Mutations in a minibinder against a Burkholderiales carboxypeptidase-like regulatory domain-containing protein

The starting design was a helical minibinder of 73 residues, modelled with its second and fourth helices lying against the strands of a carboxypeptidase-like regulatory domain-containing protein from Burkholderiales. The target sequence may represent a single domain of that protein. All structures and binding outcomes described here were computed, and none came from experiment.

Target sequence: MNRNIVQGRVLDEAGKPVAGAYVTVQADEGQVQDIASITTSEGRFRLSLPRGGFSVFATTKTGMHGMIHLSEFNVERFSPIIHLHC

Starting design: SYYSKEEIYKLVKKKFGGDISKFEQARAHLDVLAKVVRKKEAERILDKSVKEAKERGLSANQFGNLVMREINQ

The two are predicted to dock like this:
């Protein structure tokens, strides 16, 4: 019960999937999370998150970065998309 | 002006007393810091983040998350 599986994608500015992006997580309550994922060749990631709201960050070695917020009210089965910018 | 990513790696390594394991998994986050944050602010963020990482015994991933949070504040 206590953890939600979140599966999403990381895309660049052109909408293309980004492989090898580091996906990291910060809890809204200020706790530092040791949760990381690396995107697949199709830009996909999977996280196991406890209850609460989270900020999910993605970064690449080339300096692209982006984030999305997942509230505790929309931590659900849909697939979040993180768009990267330079 | 901005630090290069090589300069940022050297600063972080020095701040962790040479222990690369404390930041090696955060290199992508440090690359972003170098790219988007000017030298004085970058030093402030690193000082704050390294201090917290040492005080709380944070992993390299957790350290990277602190850096990203500081960048986004």
């Amino acid at each position: 019960m206590n953890r939600n599986i979140v599966q999403g994608r990381v895309l660049d500015e052109a909408g293309k999937p980004v492989a090898g992006a580091y996906v990291t997580v910060q809890a809204d309550e200020g706790q530092v999370q040791d949760i990381a994922s690396i995107t697949t060749s199709e830009g996909r990631f999977r996280l196991s998150l406890p209850r609460g709201g989270f900020s999910v960050f993605a970064t690449t070695k080339t300096g692209m970065h982006g984030m999305i917020h997942l509230s505790e009210f929309n931590v659900e089965r849909f697939s979040p998309i993180i768009h990267l910018h330079c | 002006s901005y630090y290069s990513k090589e300069e940022i790696y050297k600063l972080v390594k020095k701040k962790f007393g040479g222990d690369i394991s404390k930041f090696e998994q955060a290199r992508a986050h440090l690359d972003v810091l170098a790219k988007v944050v000017r030298k004085k602010e970058a030093e402030r963020i690193l000082d704050k983040s390294v201090k917290e990482a040492k005080e709380r015994g944070l992993s390299a991933n957790q350290f990277g998350n602190l850096v990203m949070r500081e960048i986004n504040q």

On binder helix 2, H29 hydrogen-bonded to target T24, while V32 rested against target T59, G63 and H65. On helix 4, N65 hydrogen-bonded to target T24 and the backbone of target V25 and Q33, M68 lay against target F57 and T59, and R69 met target Q26. Binder L58, Q62 and L66 gathered around the target's own V32, in a loop beside the strands.

Round 1 introduced Q25N+H29N+V36K, all on helix 2, and gave a predicted gain. Binder Q25 had made no lasting contact, whereas the shorter N25 settled against target Y22 and T24. N29 hydrogen-bonded to target T59, replacing the histidine's bond to target T24. V36 had only grazed target H65, but the longer K36 lay along it, hydrogen-bonded to it and reached the backbone of target C86.

The binder also shifted: its E24 engaged target Y22, its R56 bonded to the backbone of target A27, and its V32 left target T59. Polar side chains of suitable reach plausibly matched this threonine-rich and histidine-bearing surface, although no single mutation could be credited. All three were carried forward.

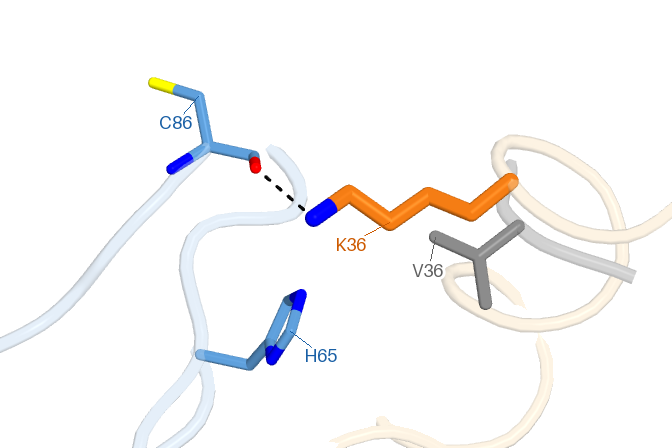
Binder mutation V36K beside target H65 and C86, with the old side chain in gray, the new one in orange and target residues in blue. Only one of the repeated predictions is pictured each time, with dashes for its possible hydrogen bonds; a bond that most other predictions lack is treated as absent in the text.

In round 2, V32H on helix 2 produced a large predicted loss against the best design so far. The valine had sat against target G63 and H65, and with histidine in its place the binder could not be positioned reliably. A bigger, more polar ring probably did not fit where the helix came so close to the target strand. Valine was retained.

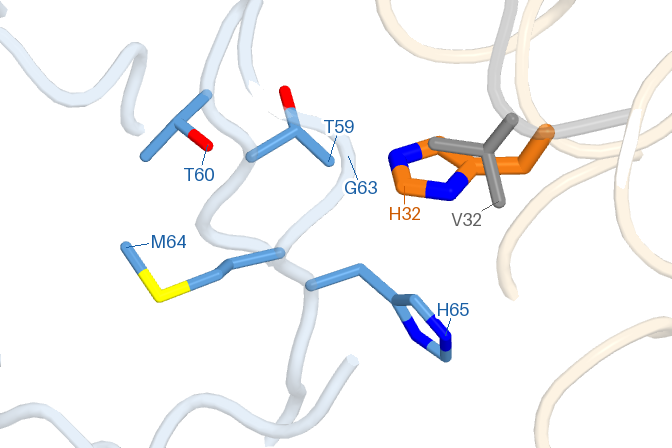
Binder mutation V32H with target T59, G63, H65 and their neighbours.

Round 3 tested R56K+R69L, and a large predicted loss followed. R56, on helix 3, had hydrogen-bonded to the backbone of target A27 and G30, and R69, on helix 4, had lain against target F57. The variant had no dependable binding arrangement. Lysine cannot bridge backbone carbonyls as readily as arginine, and leucine lacks arginine's reach and flat end group, so either change could have been responsible.

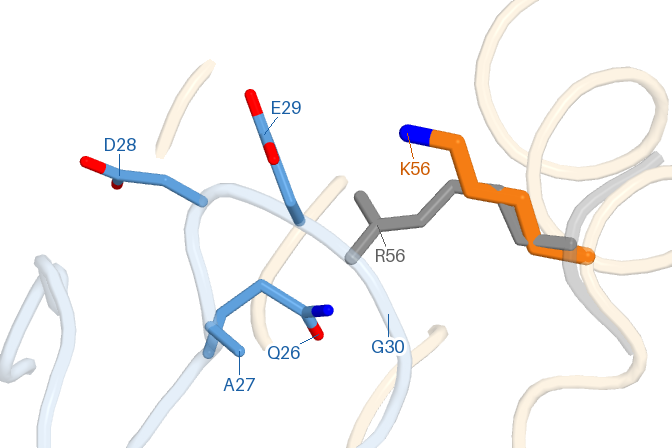
Binder mutation R56K near target A27, E29 and G30, with the variant superimposed on the earlier design's pose.

E24M+N65D, in round 4, also brought a large predicted loss. On helix 2, E24 had hydrogen-bonded to target Y22. On helix 4, N65 had bonded to target T24 and the V25 backbone while touching target Q26 and F57. The new complex was too uncertain to interpret. Methionine is a poor partner for a tyrosine hydroxyl, and aspartate would have removed the amide's donor group and put a charge into the interface.

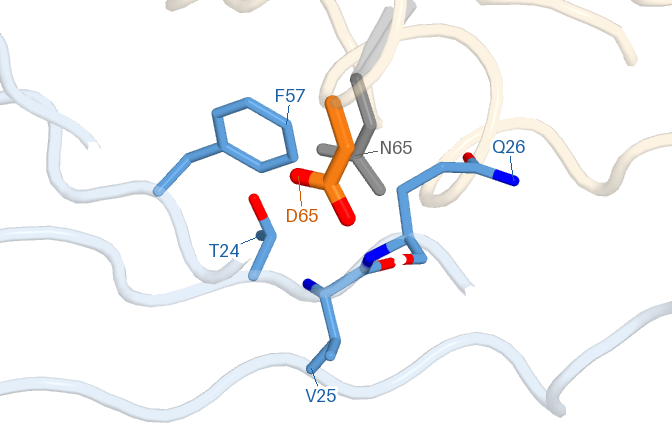
Binder mutation N65D among target T24, V25, Q26 and F57, with the variant overlaid on the earlier design's pose.

Round 5 made the single loop mutation L58Y and registered a predicted loss. Leucine had only brushed target Q26, G30 and Q31, yet the tyrosine variant found no convincing placement. Light contact evidently did not guarantee spare room, and the rigid aromatic ring may have crowded the target loop. The round 1 design remained the best so far.

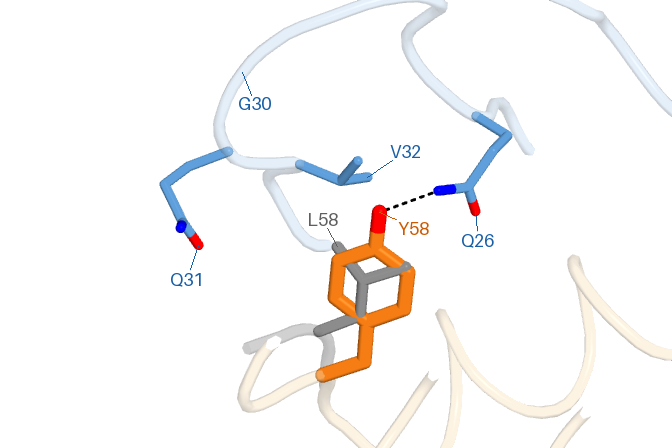
Binder mutation L58Y next to target Q26, G30, Q31 and V32.

Round 6 combined L33I+A60V for a predicted gain. Neither position 33, on helix 2, nor position 60, on helix 4, held a consistent contact with the target before or after. Elsewhere, binder N65 acquired a hydrogen bond to target Q26. The branched side chains may have adjusted how the helices fitted together, but any such effect was indirect and could not be assigned to one of them. Both were kept.

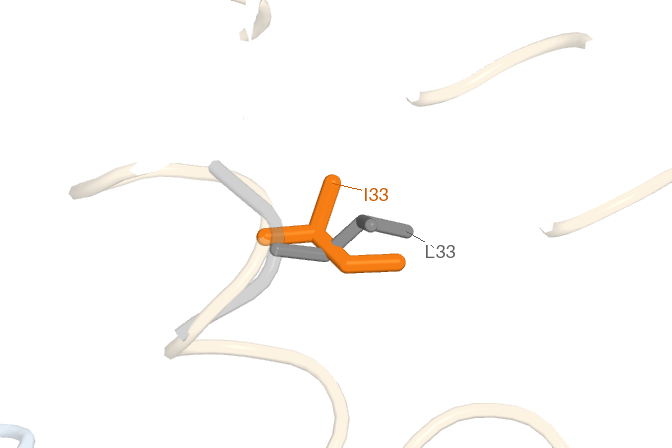
Binder mutation L33I, with no target residue near enough to be drawn.

With K14E+F23S, round 7 yielded another predicted gain. Position 14 lay on helix 1 and position 23 in the loop before helix 2, and neither engaged the target in either design. The pair made the binder more negative and replaced an aromatic side chain with a small polar one, but the contacts did not explain the result. Both mutations joined the best design so far.

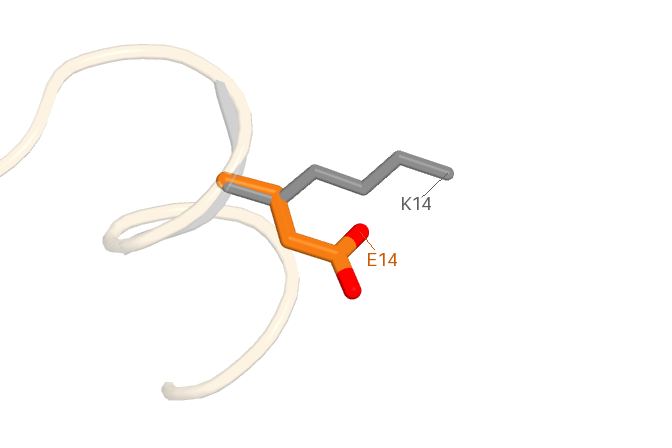
Binder mutation K14E, with no target residue in drawing range.

In round 8, F63L on helix 4 resulted in a predicted gain. Neither phenylalanine nor leucine made a persistent target contact, and binder K36 actually gave up a hydrogen bond to the target G63 backbone and its contact with target C86. The interface therefore offered no clear reason, though leucine may have suited the binder's own packing better. The mutation was carried forward.

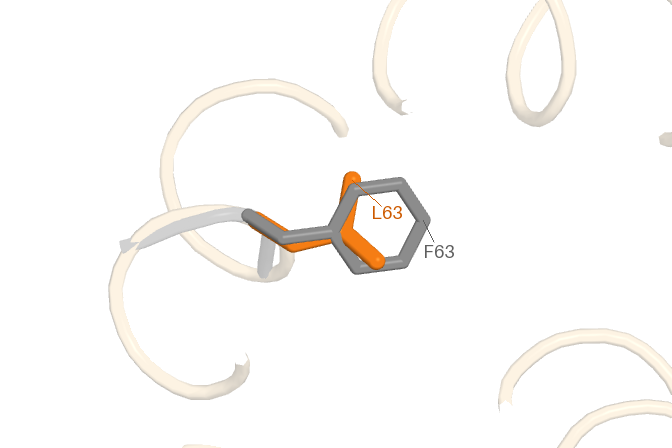
Binder mutation F63L, with no target residue close enough to show.

Round 9 paired V32I+M68Q and ended in a large predicted loss. Binder V32 had met target H65 from helix 2, while M68 had touched target F57 and H65 from helix 4. No trustworthy complex emerged for the variant. Isoleucine added bulk where histidine had already fared badly, and glutamine put a polar amide where methionine had given the two rings a pliable, nonpolar partner. Either could have disturbed this patch.

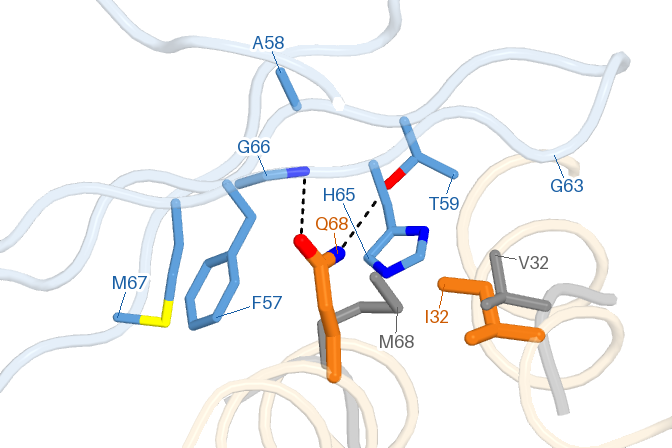
Binder mutations V32I+M68Q with target F57, T59, G63 and H65.

The outcome of round 10, V32N+R69M, was likewise a large predicted loss. The original residues had contacted target H65 and F57, respectively, and the variant's position on the target was unresolved. Asparagine is close to valine in size but polar, while methionine keeps a long chain but lacks arginine's charged end. Both positions had featured in earlier losses, and this pairing did not separate their effects.

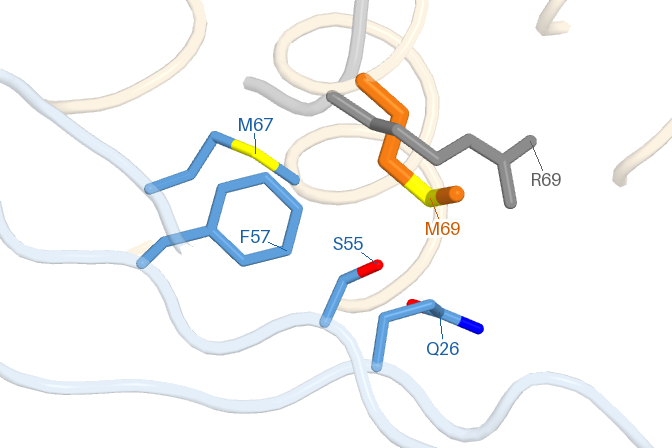
Binder mutation R69M near target Q26, S55, F57 and M67.

Round 11 introduced E24R+N72G, which caused a large predicted loss. R24 still lay against target Y22 but lacked the glutamate's hydrogen bond. Near the end of helix 4, N72 had bonded to target H65 and the G66 backbone and rested on target G66 and M67, whereas glycine kept only a faint contact with M67. Binder K35 also lost its bond to the target T62 backbone, and binder K36 let go of target H65. A new contact between binder M68 and target T59 did not compensate. The loss of polar anchors at both ends of the interface was a likely explanation.

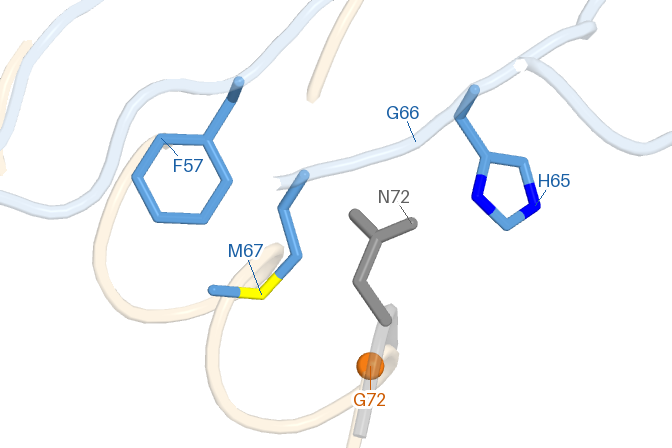
Binder mutation N72G beside target F57, H65, G66 and M67.

In round 12, Q62E+N65I on helix 4 led to a large predicted loss. Q62 had touched target Q26 and bonded to the backbone of target V32, and N65 had bonded to target T24, Q26 and the V25 backbone. The variant could not be placed with any certainty. Glutamate cannot donate a hydrogen bond to a backbone carbonyl, and isoleucine's side chain cannot hydrogen-bond at all, so the pair probably dismantled this polar network.

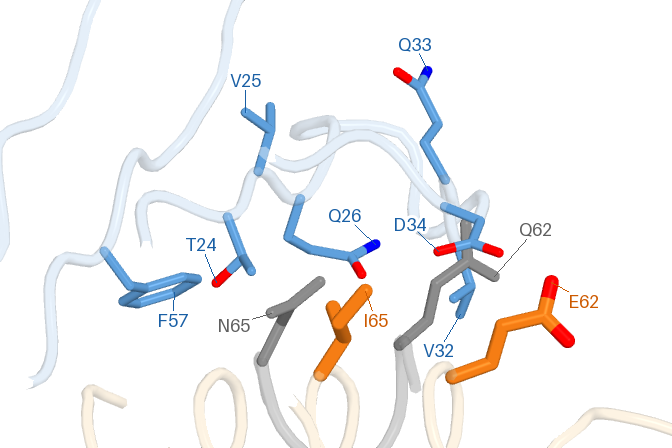
Binder mutations Q62E+N65I with target T24, V25, Q26 and V32.

Round 13 applied N25Q+K36V, restoring two starting residues on helix 2, and the predicted loss was large. Q25 touched target T24 but no longer Y22. V36 only skimmed target H65 and C86, without the lysine's hydrogen bond to H65. Binder K35 moved against target T62 and G63, while binder N72 lost its bond to the target G66 backbone. Because binder N29 was still present, the result suggested that N25, K36 or both had value of their own among the round 1 mutations.

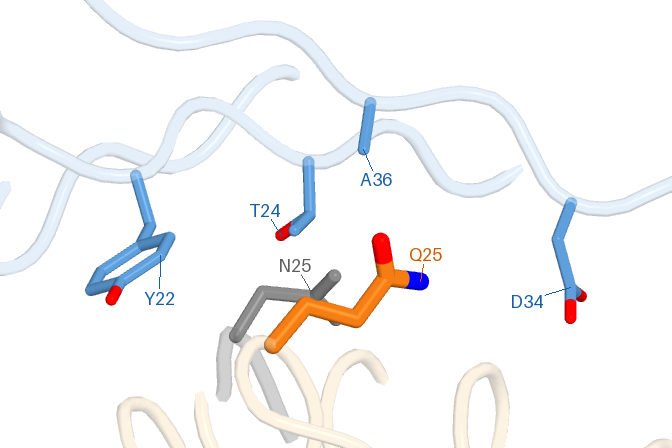
Binder mutation N25Q near target Y22, T24, D34 and A36.

Round 14 tested E24A+K36A+M68D and returned a large predicted loss. The replaced residues had all engaged target rings: E24 at Y22, K36 at H65, and M68 at F57 and H65. The variant had no well-defined docking position. Alanine was presumably too short and nonpolar to replace either hydrogen-bonding residue, and aspartate would have set a negative charge against the phenylalanine.

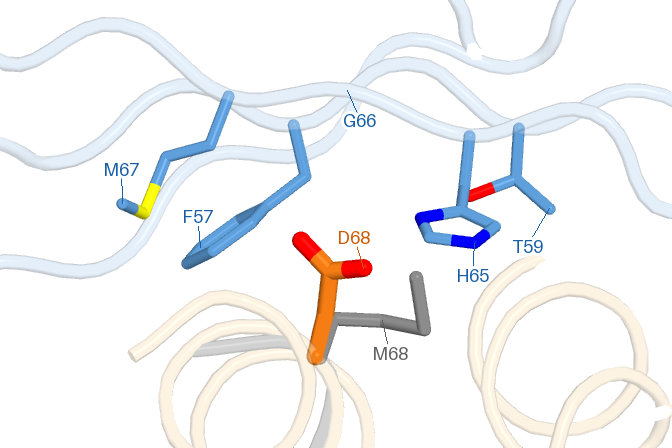
Binder mutation M68D with target F57, T59 and H65, the variant being laid over the earlier design's pose.

For Q62N+N65Y+N72W, in round 15, the result was a large predicted loss. These three amides along helix 4 had bonded to the target backbone at V32, V25 and G66, respectively, and no reliable complex was obtained after their replacement. Asparagine at position 62 may have fallen short of its partner, while tyrosine and tryptophan were probably too bulky for sites so near the target's main chain.

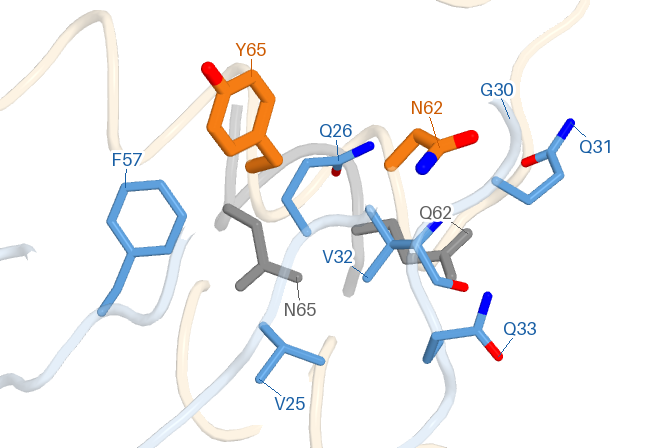
Binder mutations Q62N+N65Y among target V25, Q26, V32 and F57.

Round 16 brought in S59N+R69D, at a large predicted loss. S59, in the loop before helix 4, had hydrogen-bonded to target D34, and R69 had rested on target F57. The variant's contacts could not be established. Asparagine may have spoiled the geometry of the serine's bond, and the short, negative aspartate was an unlikely substitute for arginine against an aromatic ring.

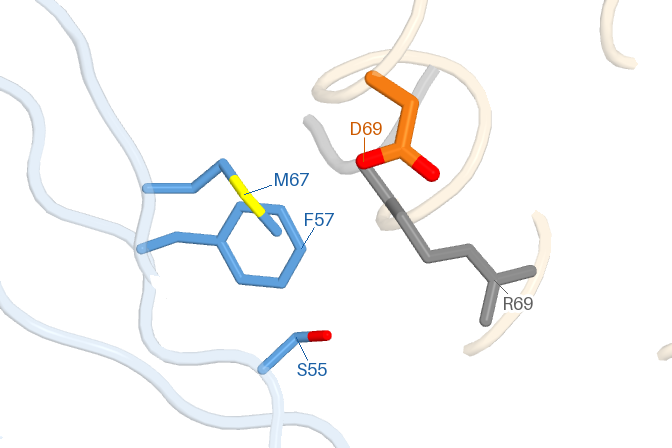
Binder mutation R69D beside target S55, F57 and M67.

In round 17, L66F+R69K on helix 4 gave a large predicted loss. F66 still touched target Q26 and K69 still touched target F57, as their predecessors had. Nearby, however, binder S59 and N61 lost their hydrogen bonds to target D34. New contacts formed from binder R56 to the target D28 backbone, from L58 to target Q31, and from Q62 to target D34. The mutations may have nudged the binder along the target loop, leaving that aspartate without its hydrogen-bond partners. Neither was kept.

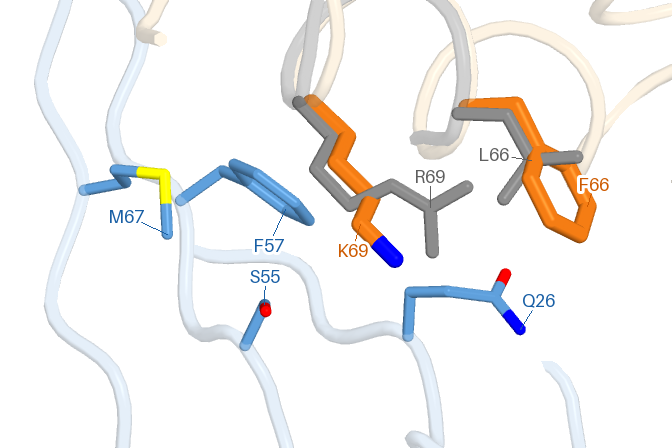
Binder mutations L66F+R69K with target Q26, S55, F57 and M67.

The best design overall was the one from round 8, carrying K14E+F23S+Q25N+H29N+L33I+V36K+A60V+F63L. It represented a large predicted gain over the start, and its interface was modelled with confidence.

Final design: SYYSKEEIYKLVKEKFGGDISKSENARANLDVIAKKVRKKEAERILDKSVKEAKERGLSVNQLGNLVMREINQ

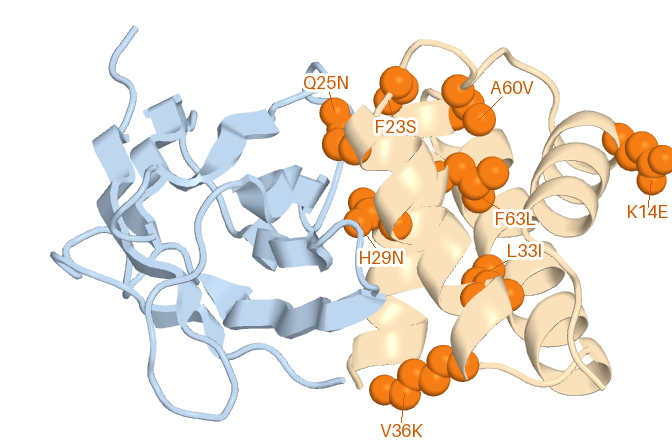
The whole final complex, with the target in pale blue, the binder in pale orange and the side chains that differ from the start as orange spheres.

Taken together, the predictions favored a binder that laid two helices across the target strands and met them with closely fitted polar side chains. On helix 2, that meant a hydrogen-bond acceptor at E24 for target Y22, short amides at N25 and N29 for target Y22, T24 and T59, and long donors at K35 and K36 for the target T62 backbone and H65. On helix 4, the amides Q62, N65 and N72 bonded to the target backbone, with N65 also engaging target T24 and Q26. Among these polar residues, a small nonpolar V32 and a flexible M68 covered target H65, M68 and R69 covered target F57, and L66 lay against target Q26. At the edge, binder R56 held the backbone of target A27 and G30, and binder S59 and N61 paired with target D34.

The predictions disfavored histidine at binder position 32 and tyrosine at 58, each tested alone. They also disfavored combinations that replaced the interface amides, made position 68 polar, or removed E24, K36 or R69, although those rounds could not apportion the blame. Once the helix 2 contacts were in place, further predicted gains came only from positions without lasting target contact, so the favored course was to preserve the contact face and refine the binder behind it.